# Reading an antibody interface on KhpA, one change at a time

The target is KhpA, a small RNA-binding protein from Bacillota; the sequence used here may be one domain of it.

Target sequence: MLELIKFVVGTFADDPDAAEYEVTENGNAVTVKITLPESDMGKVIGRQGKIAKALRTIVRAGGLKENKKYNIEIAERGEKV

The site combines helix residues, running from Glu38 to Arg60, with the loop Gly46-Arg47-Gln48-Gly49 and a strand edge, Ile72 to Glu76. It is rich in positive charge (Lys43, Arg47, Lys50, Lys53, Arg56, Arg60), with acidic spots at Glu38, Glu73 and Glu76 and greasy Ile45 and Ile74 between.

The binder is an antibody Fv. H: marks its heavy chain and L: its light chain, each numbered straight through from its first residue; residues without a prefix belong to the target.

Starting heavy and light chains: VH: QVQLLESGAVLARPGTSVKISCKASGFSFKYSFLHWVKQRPGQGLEWIGGNDLQKGVAMYDPKFQGRVTITADTSTSTVFMELSSLRSEDTAVYYCARLTAKGFAYWGQGTLVTVSS VL: DIQMTQSPSSLSASVGDRVTITCKASQDIDDDLSWYQQKPEKAPKSLIYYADNLQDGVPSRFSGSGSGTDYTLTISSLQPEDFATYYCLQLDSDPWTFGGGTKVEIK

Folding the sequences together gives this model.
Amino acid sequence: MLELIKFVVGTFADDPDAAEYEVTENGNAVTVKITLPESDMGKVIGRQGKIAKALRTIVRAGGLKENKKYNIEIAERGEKV
Amino acid sequence: QVQLLESGAVLARPGTSVKISCKASGFSFKYSFLHWVKQRPGQGLEWIGGNDLQKGVAMYDPKFQGRVTITADTSTSTVFMELSSLRSEDTAVYYCARLTAKGFAYWGQGTLVTVSS
Amino acid sequence: DIQMTQSPSSLSASVGDRVTITCKASQDIDDDLSWYQQKPEKAPKSLIYYADNLQDGVPSRFSGSGSGTDYTLTISSLQPEDFATYYCLQLDSDPWTFGGGTKVEIK
Repeated sequence: MLELIKFVVGTFADDPDAAEYEVTENGNAVTVKITLPESDMGKVIGRQGKIAKALRTIVRAGGLKENKKYNIEIAERGEKV
Repeated sequence: QVQLLESGAVLARPGTSVKISCKASGFSFKYSFLHWVKQRPGQGLEWIGGNDLQKGVAMYDPKFQGRVTITADTSTSTVFMELSSLRSEDTAVYYCARLTAKGFAYWGQGTLVTVSS
Repeated sequence: DIQMTQSPSSLSASVGDRVTITCKASQDIDDDLSWYQQKPEKAPKSLIYYADNLQDGVPSRFSGSGSGTDYTLTISSLQPEDFATYYCLQLDSDPWTFGGGTKVEIK
């Protein structure tokens, strides 16, 4: 699952190597946190958020086959400062 | 912390224009998405439009297209909404809100615009 | 334009009650639905995004569910601070549209 997520991010990000991934599991619930550089956030927000919707749909379907509930969390690098 | 500080209340006459502001801090303004939401007294919320500041483009609900102009000043990290040809139904609180990957996660305190003759 | 029909428009409940609010879209909105809480003379506060994801800092008694056209906000055990008006919002298709709101009042 994580490799598919990384692949999809790599297709739209201007700086895919700057993307960071954190996987957290709690029972059957799996959260994949994707931290993007600020310049790539436009690819997942507003009118252009269709790629993020597609990603959520794909991992939900794949998660059912694994008997897991996948959640995608997208965060901007630097907002924590 | 993320903050959106809106300009003060405005009293305006019908047929005139008003320009209100939303000053942003605590995040990268030039990559942000800042939007405006209207709420008439005792009524619900209504999306007006907003900016993609990286691309420098605005988007609008067609109901407001032609009367609303949403602009930004990067040097002051401020977004503006100008509403022209004011009518009594424009009396409302106007919120600025920041759109993130988690929806409208951050909101200003609201600006009351009162249109009276 | 996508019509968002929110029900009920108001309800009365007691502390500790389970409260359920529904939002129905006029077409499939692909889970791109969020929920907001608003208290009198305050800005809205984000509760739920993408149908079922809890916003940071929101208590776990709030949950979202649904898909397609039918979405639900649930408060598992109503607290005194939860008396407010609740709005859904679809972010799937321009123009983005809110539901009409549900006022939750003390019984």

In the starting model, H:Tyr31 lies against Glu38 and Ser39, H:Phe33 against Gly42 and Ile45, and H:Met59 against Arg47. H:Arg98 pairs with Glu76 and Glu79, while light-chain aspartates face the target's lysines and arginines. Structures and outcomes alike are computed, not measured, and real binding may differ.

Each candidate below is built on the current lead, which at first is this starting design.

## 1. H:Lys55→His / H:Arg98→Asn / L:Tyr50→Gln

Should the binder carry H:Lys55→His / H:Arg98→Asn / L:Tyr50→Gln, its predicted affinity for the target will fall sharply. The current lead stays.

In the lead, H:Arg98 forms salt bridges with Glu76 and Glu79, L:Tyr50 rests on Lys53 and Arg56, and H:Lys55 makes only slight contact with Gln48. The candidate's placement is too uncertain to read new contacts. Neutral Asn cannot replace the charge of H:Arg98, which may contribute, but the three changes cannot be separated.

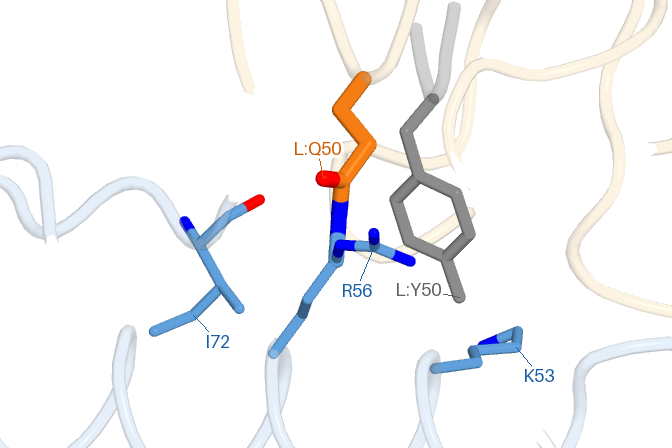
L:Tyr50→Gln in close-up, with the old side chain gray, the new one orange and target residues Lys53, Arg56 and Ile72 blue. Here and below, any dashes link polar atoms that lie close in one sampled model; the text counts only contacts that most of the models share.

## 2. L:Tyr50→Arg

L:Tyr50→Arg probably makes no difference to binding, by the model's estimate. The current lead keeps Tyr.

The tyrosine's packing on Lys53 and Arg56 gives way to an arginine that still packs on Arg56 and forms a salt bridge with Glu73. L:Tyr49 also gains a hydrogen bond to Glu73, while H:Ala101 loses Ile74 and L:Asp31 loses its salt bridge with Arg60. The new attraction to Glu73 may be offset by crowding a positive charge against Arg56.

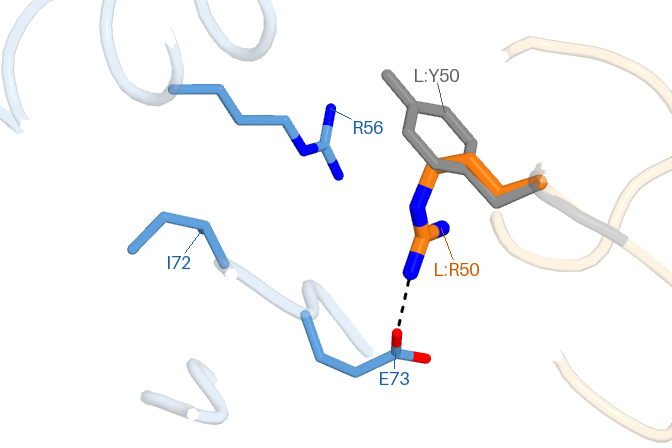
L:Tyr50→Arg near target residues Arg56, Ile72 and Glu73, with the old binder laid onto the new pose.

## 3. H:Phe33→Glu / H:Met59→Phe / L:Tyr50→Arg

Relative to the current lead, H:Phe33→Glu / H:Met59→Phe / L:Tyr50→Arg seems to favor complex formation with the target, and the predicted gain is large. This candidate becomes the current lead.

The modelled pose shifts. H:Phe33 had packed on Gly42 and Ile45; H:Glu33 now packs on Arg47, and its side chain hydrogen-bonds to the backbone of Gln48. H:Phe59 covers Arg47 and Gln48, where Met touched only Arg47. L:Arg50 again reaches Glu73 beside Arg56. Elsewhere, H:Asp52 gains a salt bridge with Arg47 and the H:Ser28 backbone a hydrogen bond to Glu38, while H:Leu99 leaves Ile45 and two light-chain aspartates lose contacts. Acidic side chains probably suit Arg47. L:Tyr50→Arg alone was neutral on the earlier lead, so the gain likely needs the heavy-chain changes, though their shares are unknown.

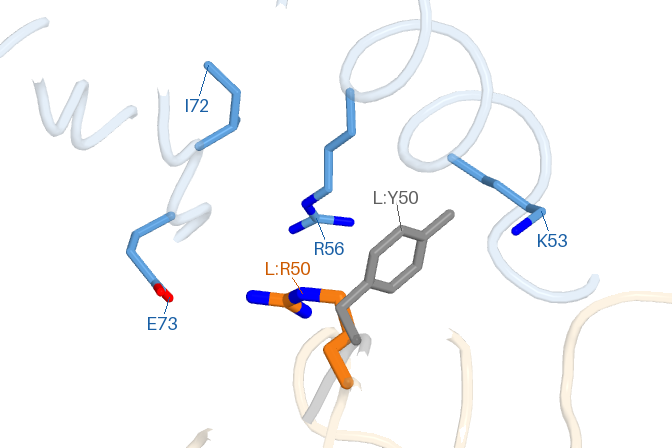
L:Tyr50→Arg in close-up, with target residues Lys53, Arg56, Ile72 and Glu73.

## 4. H:Glu33→Asp / H:Asp52→Ala / H:Lys55→His

Looking at H:Glu33→Asp / H:Asp52→Ala / H:Lys55→His, the predicted call is that it reduces binding, by a wide margin. The current lead stands.

The lead has H:Glu33 on Arg47 and the Gln48 backbone, H:Asp52 in a salt bridge with Arg47, and H:Lys55 only grazing Arg47. No reliable placement emerges for the candidate. Ala removes one negative charge facing Arg47, and Asp is a shorter acid than Glu; either could hurt, but the trio leaves the blame shared.

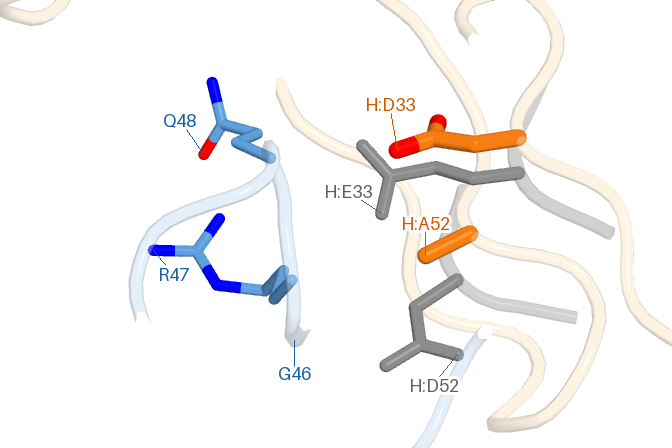
H:Glu33→Asp and H:Asp52→Ala beside target residues Gly46, Arg47 and Gln48.

## 5. H:Ser28→Phe

Should the binder carry H:Ser28→Phe, its predicted affinity for the target will hold steady. The current lead keeps Ser.

H:Ser28 packs on Glu38 and hydrogen-bonds to it through its backbone. H:Phe28 loses that bond but spreads over both Glu38 and Ser39. The larger ring's added contact may compensate for the lost hydrogen bond.

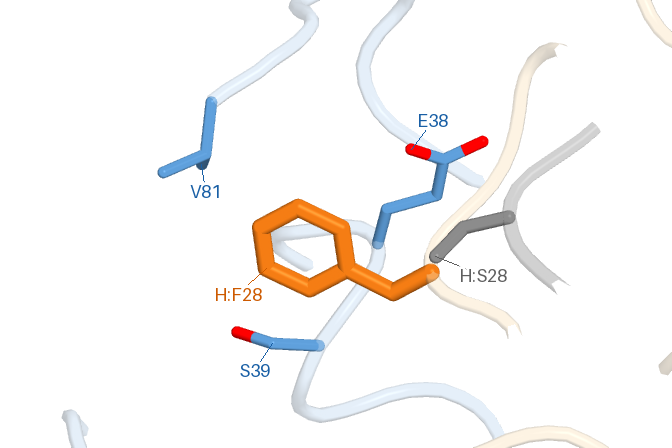
H:Ser28→Phe with target residues Glu38, Ser39 and Val81.

## 6. H:Tyr31→Gln / H:Glu33→Met / L:Trp96→Arg

H:Tyr31→Gln / H:Glu33→Met / L:Trp96→Arg probably impairs binding, and the predicted loss is large. The current lead is unchanged.

Three contacts are at stake: H:Tyr31 on Glu38 and Ser39, H:Glu33 on Arg47 and the Gln48 backbone, and L:Trp96 on Gln48. The candidate's interface cannot be modelled with confidence. Met lacks the charge that Glu offers Arg47, a plausible part of the loss, but no single change can be singled out.

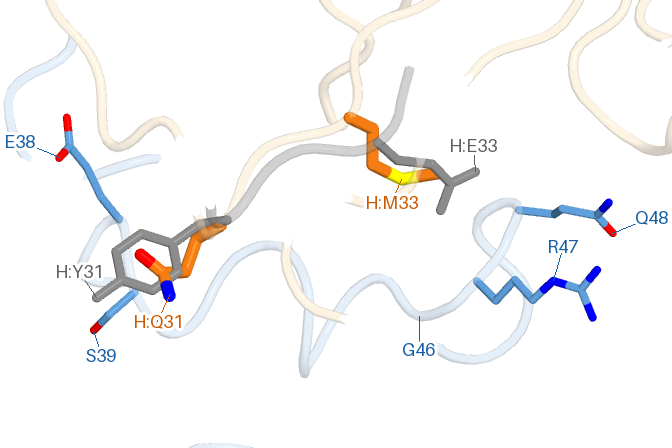
H:Tyr31→Gln and H:Glu33→Met near target residues Glu38, Ser39, Gly46, Arg47 and Gln48.

## 7. L:Asp94→Thr

Relative to the current lead, L:Asp94→Thr seems to disfavor complex formation with the target, with a large predicted drop. Asp stays in the lead.

L:Asp94 hydrogen-bonds to Gln48 and forms a salt bridge with Lys50. L:Thr94 merely packs on Gln48. Thr is uncharged, so the likeliest reason is that Lys50 loses its acidic partner.

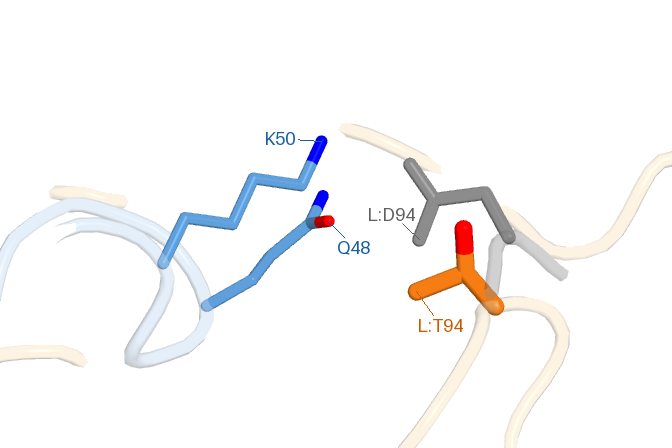
L:Asp94→Thr with target residues Gln48 and Lys50.

## 8. H:Tyr31→Phe

Looking at H:Tyr31→Phe, the predicted call is that it does nothing to binding. The current lead keeps Tyr.

H:Tyr31 packs on Glu38 and Ser39; H:Phe31 keeps only Ser39. The two side chains differ by a single hydroxyl, which therefore seems to matter little here.

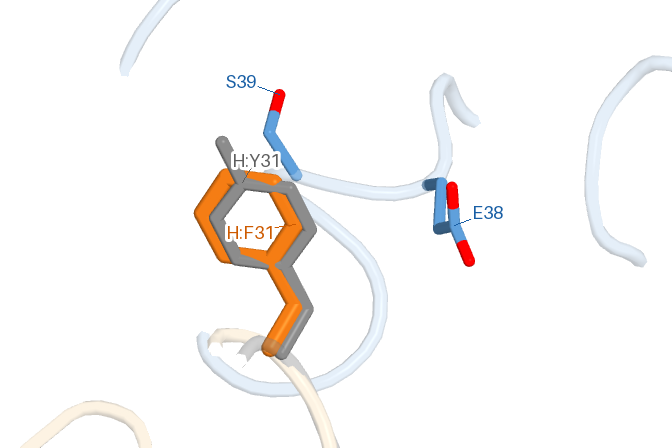
H:Tyr31→Phe beside target residues Glu38 and Ser39.

## 9. H:Val57→Gln

Should the binder carry H:Val57→Gln, its predicted affinity for the target will hold steady. Val remains in the current lead.

H:Val57 packs on Arg47, whereas H:Gln57 hardly meets it. H:Asp52 also loses its packing and salt bridge with Arg47. The contacts do not explain why these losses carry no predicted cost.

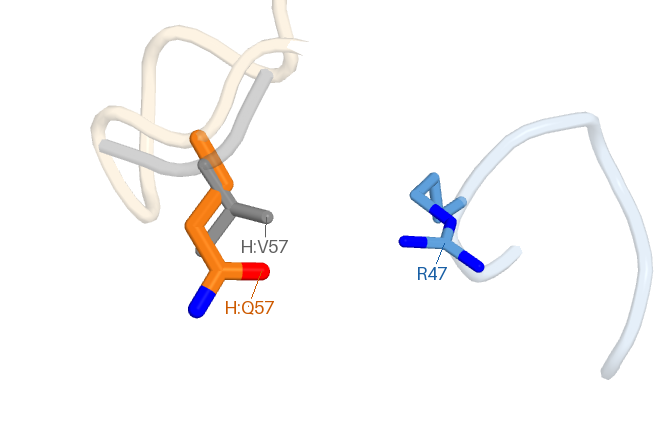
H:Val57→Gln with target residue Arg47.

## 10. H:Phe59→His

H:Phe59→His probably impairs binding, with a large predicted loss. The current lead retains Phe.

H:Phe59 packs on Arg47 and Gln48. With His, the model gives no trustworthy placement. His is smaller and more polar than Phe, so it may cover these two residues less well.

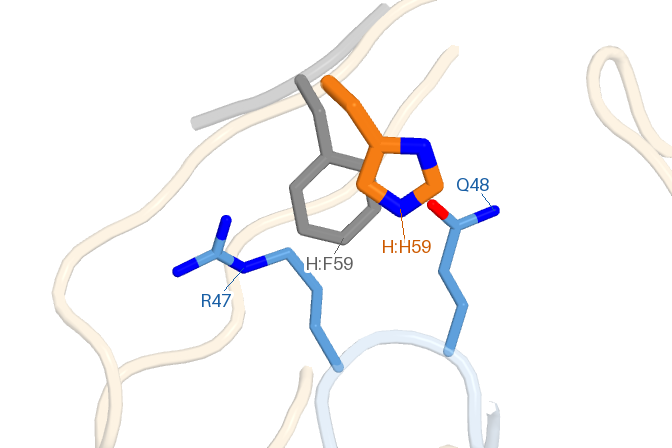
H:Phe59→His, the variant laid onto the earlier design's pose, with target residues Arg47 and Gln48.

## 11. L:Asp94→Glu

Relative to the current lead, L:Asp94→Glu seems to disfavor complex formation with the target, again by a large predicted margin. Asp is kept.

The modelled pose shifts. L:Asp94 had engaged Gln48 and Lys50; L:Glu94 packs on Arg47 and forms a salt bridge with it instead. H:Lys55 gains Gln48 and L:Asp30 gains Lys53, but H:Ser28 loses Glu38 and H:Glu33 no longer packs on Arg47. Both acids carry the same charge, so the extra length of Glu is the likely problem.

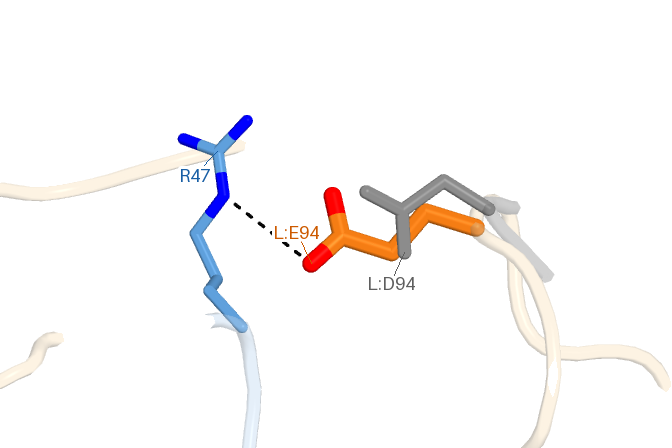
L:Asp94→Glu near target residue Arg47, with the old binder laid onto the new pose.

## 12. H:Val57→Tyr

Looking at H:Val57→Tyr, the predicted call is that it reduces binding, a plain loss. The current lead keeps Val.

Both side chains pack on Arg47, but H:Asp52 loses its packing and salt bridge there. H:Val57→Gln loses the same H:Asp52 contacts without a predicted penalty, so that loss alone is a poor explanation. The bulk of Tyr may be what this spot resists.

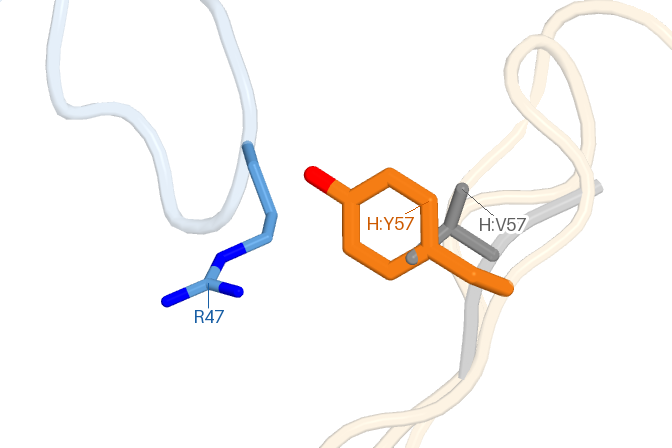
H:Val57→Tyr with target residue Arg47.

## 13. H:Tyr31→Arg

Should the binder carry H:Tyr31→Arg, its predicted affinity for the target will fall sharply. Tyr stays in the current lead.

H:Tyr31 packs on Glu38 and Ser39, and the Arg version has no dependable modelled placement. A positive charge might be expected to welcome Glu38, so the known contacts do not explain the result.

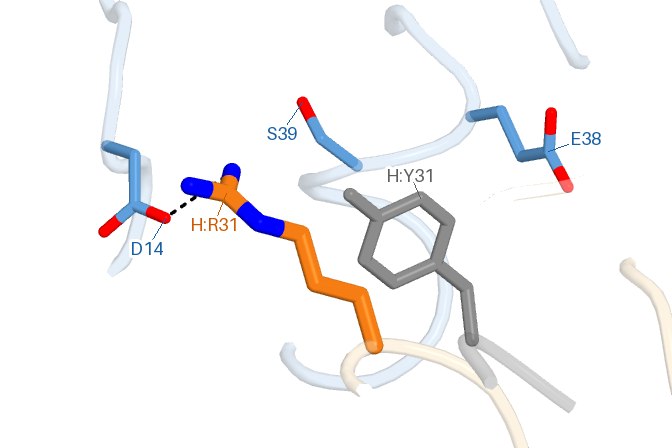
H:Tyr31→Arg with target residues Asp14, Glu38 and Ser39.

## 14. H:Gln54→Ile / H:Phe59→Met / L:Arg50→Tyr

H:Gln54→Ile / H:Phe59→Met / L:Arg50→Tyr probably impairs binding, with a large predicted loss. The current lead holds.

In the lead, H:Gln54 packs on Lys43, H:Phe59 on Arg47 and Gln48, and L:Arg50 on Arg56 while pairing with Glu73. None of the replacements can be placed confidently. Losing the aromatic ring at H:59 may matter, as it may with His, but the changes arrive together.

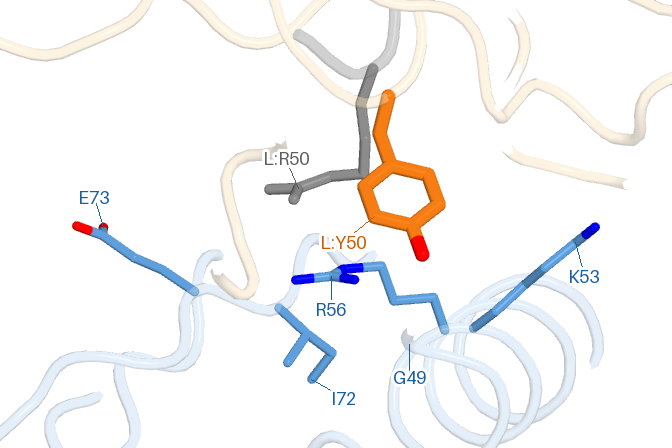
L:Arg50→Tyr in close-up, with target residues Gly49, Lys53, Arg56, Ile72 and Glu73.

## 15. H:Gln54→Trp / H:Val57→Asp / L:Arg50→Tyr

Relative to the current lead, H:Gln54→Trp / H:Val57→Asp / L:Arg50→Tyr seems to leave complex formation with the target unaffected, as predicted. The lead does not change.

H:Gln54 packs on Lys43; H:Trp54 adds Gly42. H:Asp57 keeps Val's packing on Arg47 and gains a salt bridge. L:Tyr50 gives up Glu73 but packs on Arg56 and Arg60 and hydrogen-bonds to Thr57. L:Asp31 gains Arg60 as L:Asp30 loses it, L:Asp94 loses its Lys50 salt bridge, and the H:Ser28 backbone loses Glu38. Gains and losses of charge pairing may roughly cancel.

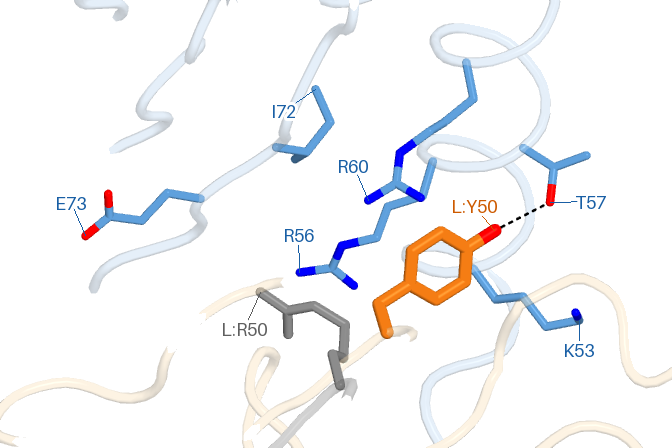
L:Arg50→Tyr with target residues Lys53, Arg56, Thr57, Arg60, Ile72 and Glu73.

## 16. H:Phe27→Trp

Looking at H:Phe27→Trp, the predicted call is that it reduces binding, a plain loss. The current lead keeps Phe.

Either residue makes only marginal contact with Glu38, so the contacts do not account for the drop.

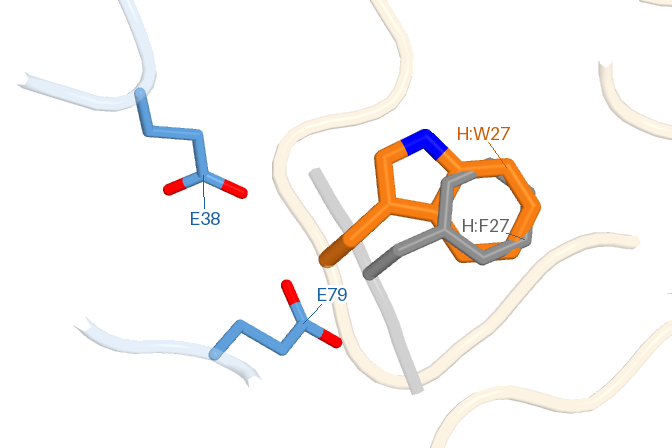
H:Phe27→Trp near target residues Glu38 and Glu79.

## 17. H:Tyr31→Asp

Should the binder carry H:Tyr31→Asp, its predicted affinity for the target will rise, a plain gain. This candidate becomes the current lead.

H:Tyr31 packs on Glu38 and Ser39; H:Asp31 keeps only Ser39, with no new salt bridge. The direct contacts do not explain the gain. A negative charge may simply suit the largely positive site, and moving off Glu38 may limit repulsion.

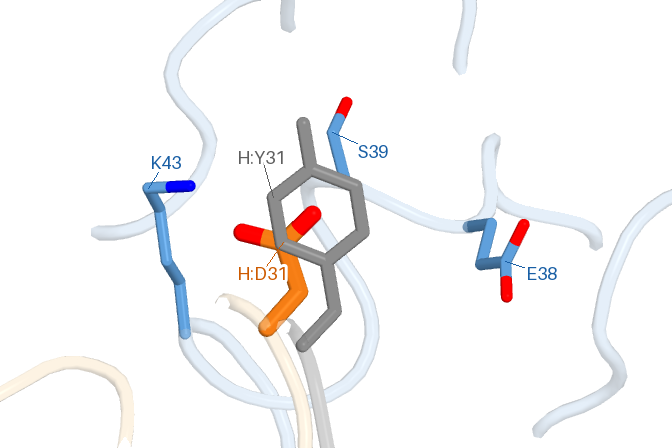
H:Tyr31→Asp with target residues Glu38, Ser39 and Lys43.

## The best design

The last candidate is the overall best, predicted to be far better than the start, with moderate confidence in its modelled interface. It carries H:Tyr31→Asp, H:Phe33→Glu, H:Met59→Phe and L:Tyr50→Arg.

Final heavy and light chains: VH: QVQLLESGAVLARPGTSVKISCKASGFSFKDSELHWVKQRPGQGLEWIGGNDLQKGVAFYDPKFQGRVTITADTSTSTVFMELSSLRSEDTAVYYCARLTAKGFAYWGQGTLVTVSS VL: DIQMTQSPSSLSASVGDRVTITCKASQDIDDDLSWYQQKPEKAPKSLIYRADNLQDGVPSRFSGSGSGTDYTLTISSLQPEDFATYYCLQLDSDPWTFGGGTKVEIK

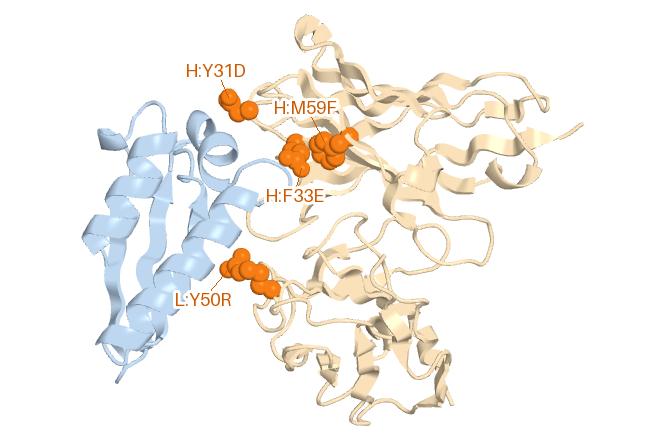
The whole final complex, with the target pale blue, the binder pale orange and the side chains that differ from the start shown as orange spheres.

## What this target wants from a binder

The predictions favor acidic side chains facing the target's basic residues, each of the right length. L:94 is the clearest case: Asp pairs with Lys50 and Gln48, and both Thr and the longer Glu cost a great deal. At H:33, Glu suits Arg47 and the Gln48 backbone; Asp and Met appear only in failing groups, so their own effects remain open. H:Asp52 also meets Arg47, but its importance is unsettled.

Over Arg47 and Gln48, H:59 favors Phe. His is strongly disfavored alone, and Met does poorly in company. Nearby H:57 accepts Val or Gln but not bulky Tyr; Asp is tolerated within a neutral trio.

At H:31, Asp is preferred, Tyr and Phe are equivalent, and Arg is best avoided. L:50 is more forgiving: Arg can reach Glu73 and Tyr can pack on Arg56, with neither clearly ahead. H:28 accepts Ser or Phe, while H:27 is better left as Phe despite its slight contact.

H:Arg98 pairs with Glu76 and is sensible to keep, though its loss was never tested alone. The same caution applies to H:Lys55→His, seen only in failing groups. L:Asp32 and L:Asp92, both paired with Lys53, were never changed; their chemistry fits the site, but their worth is untested.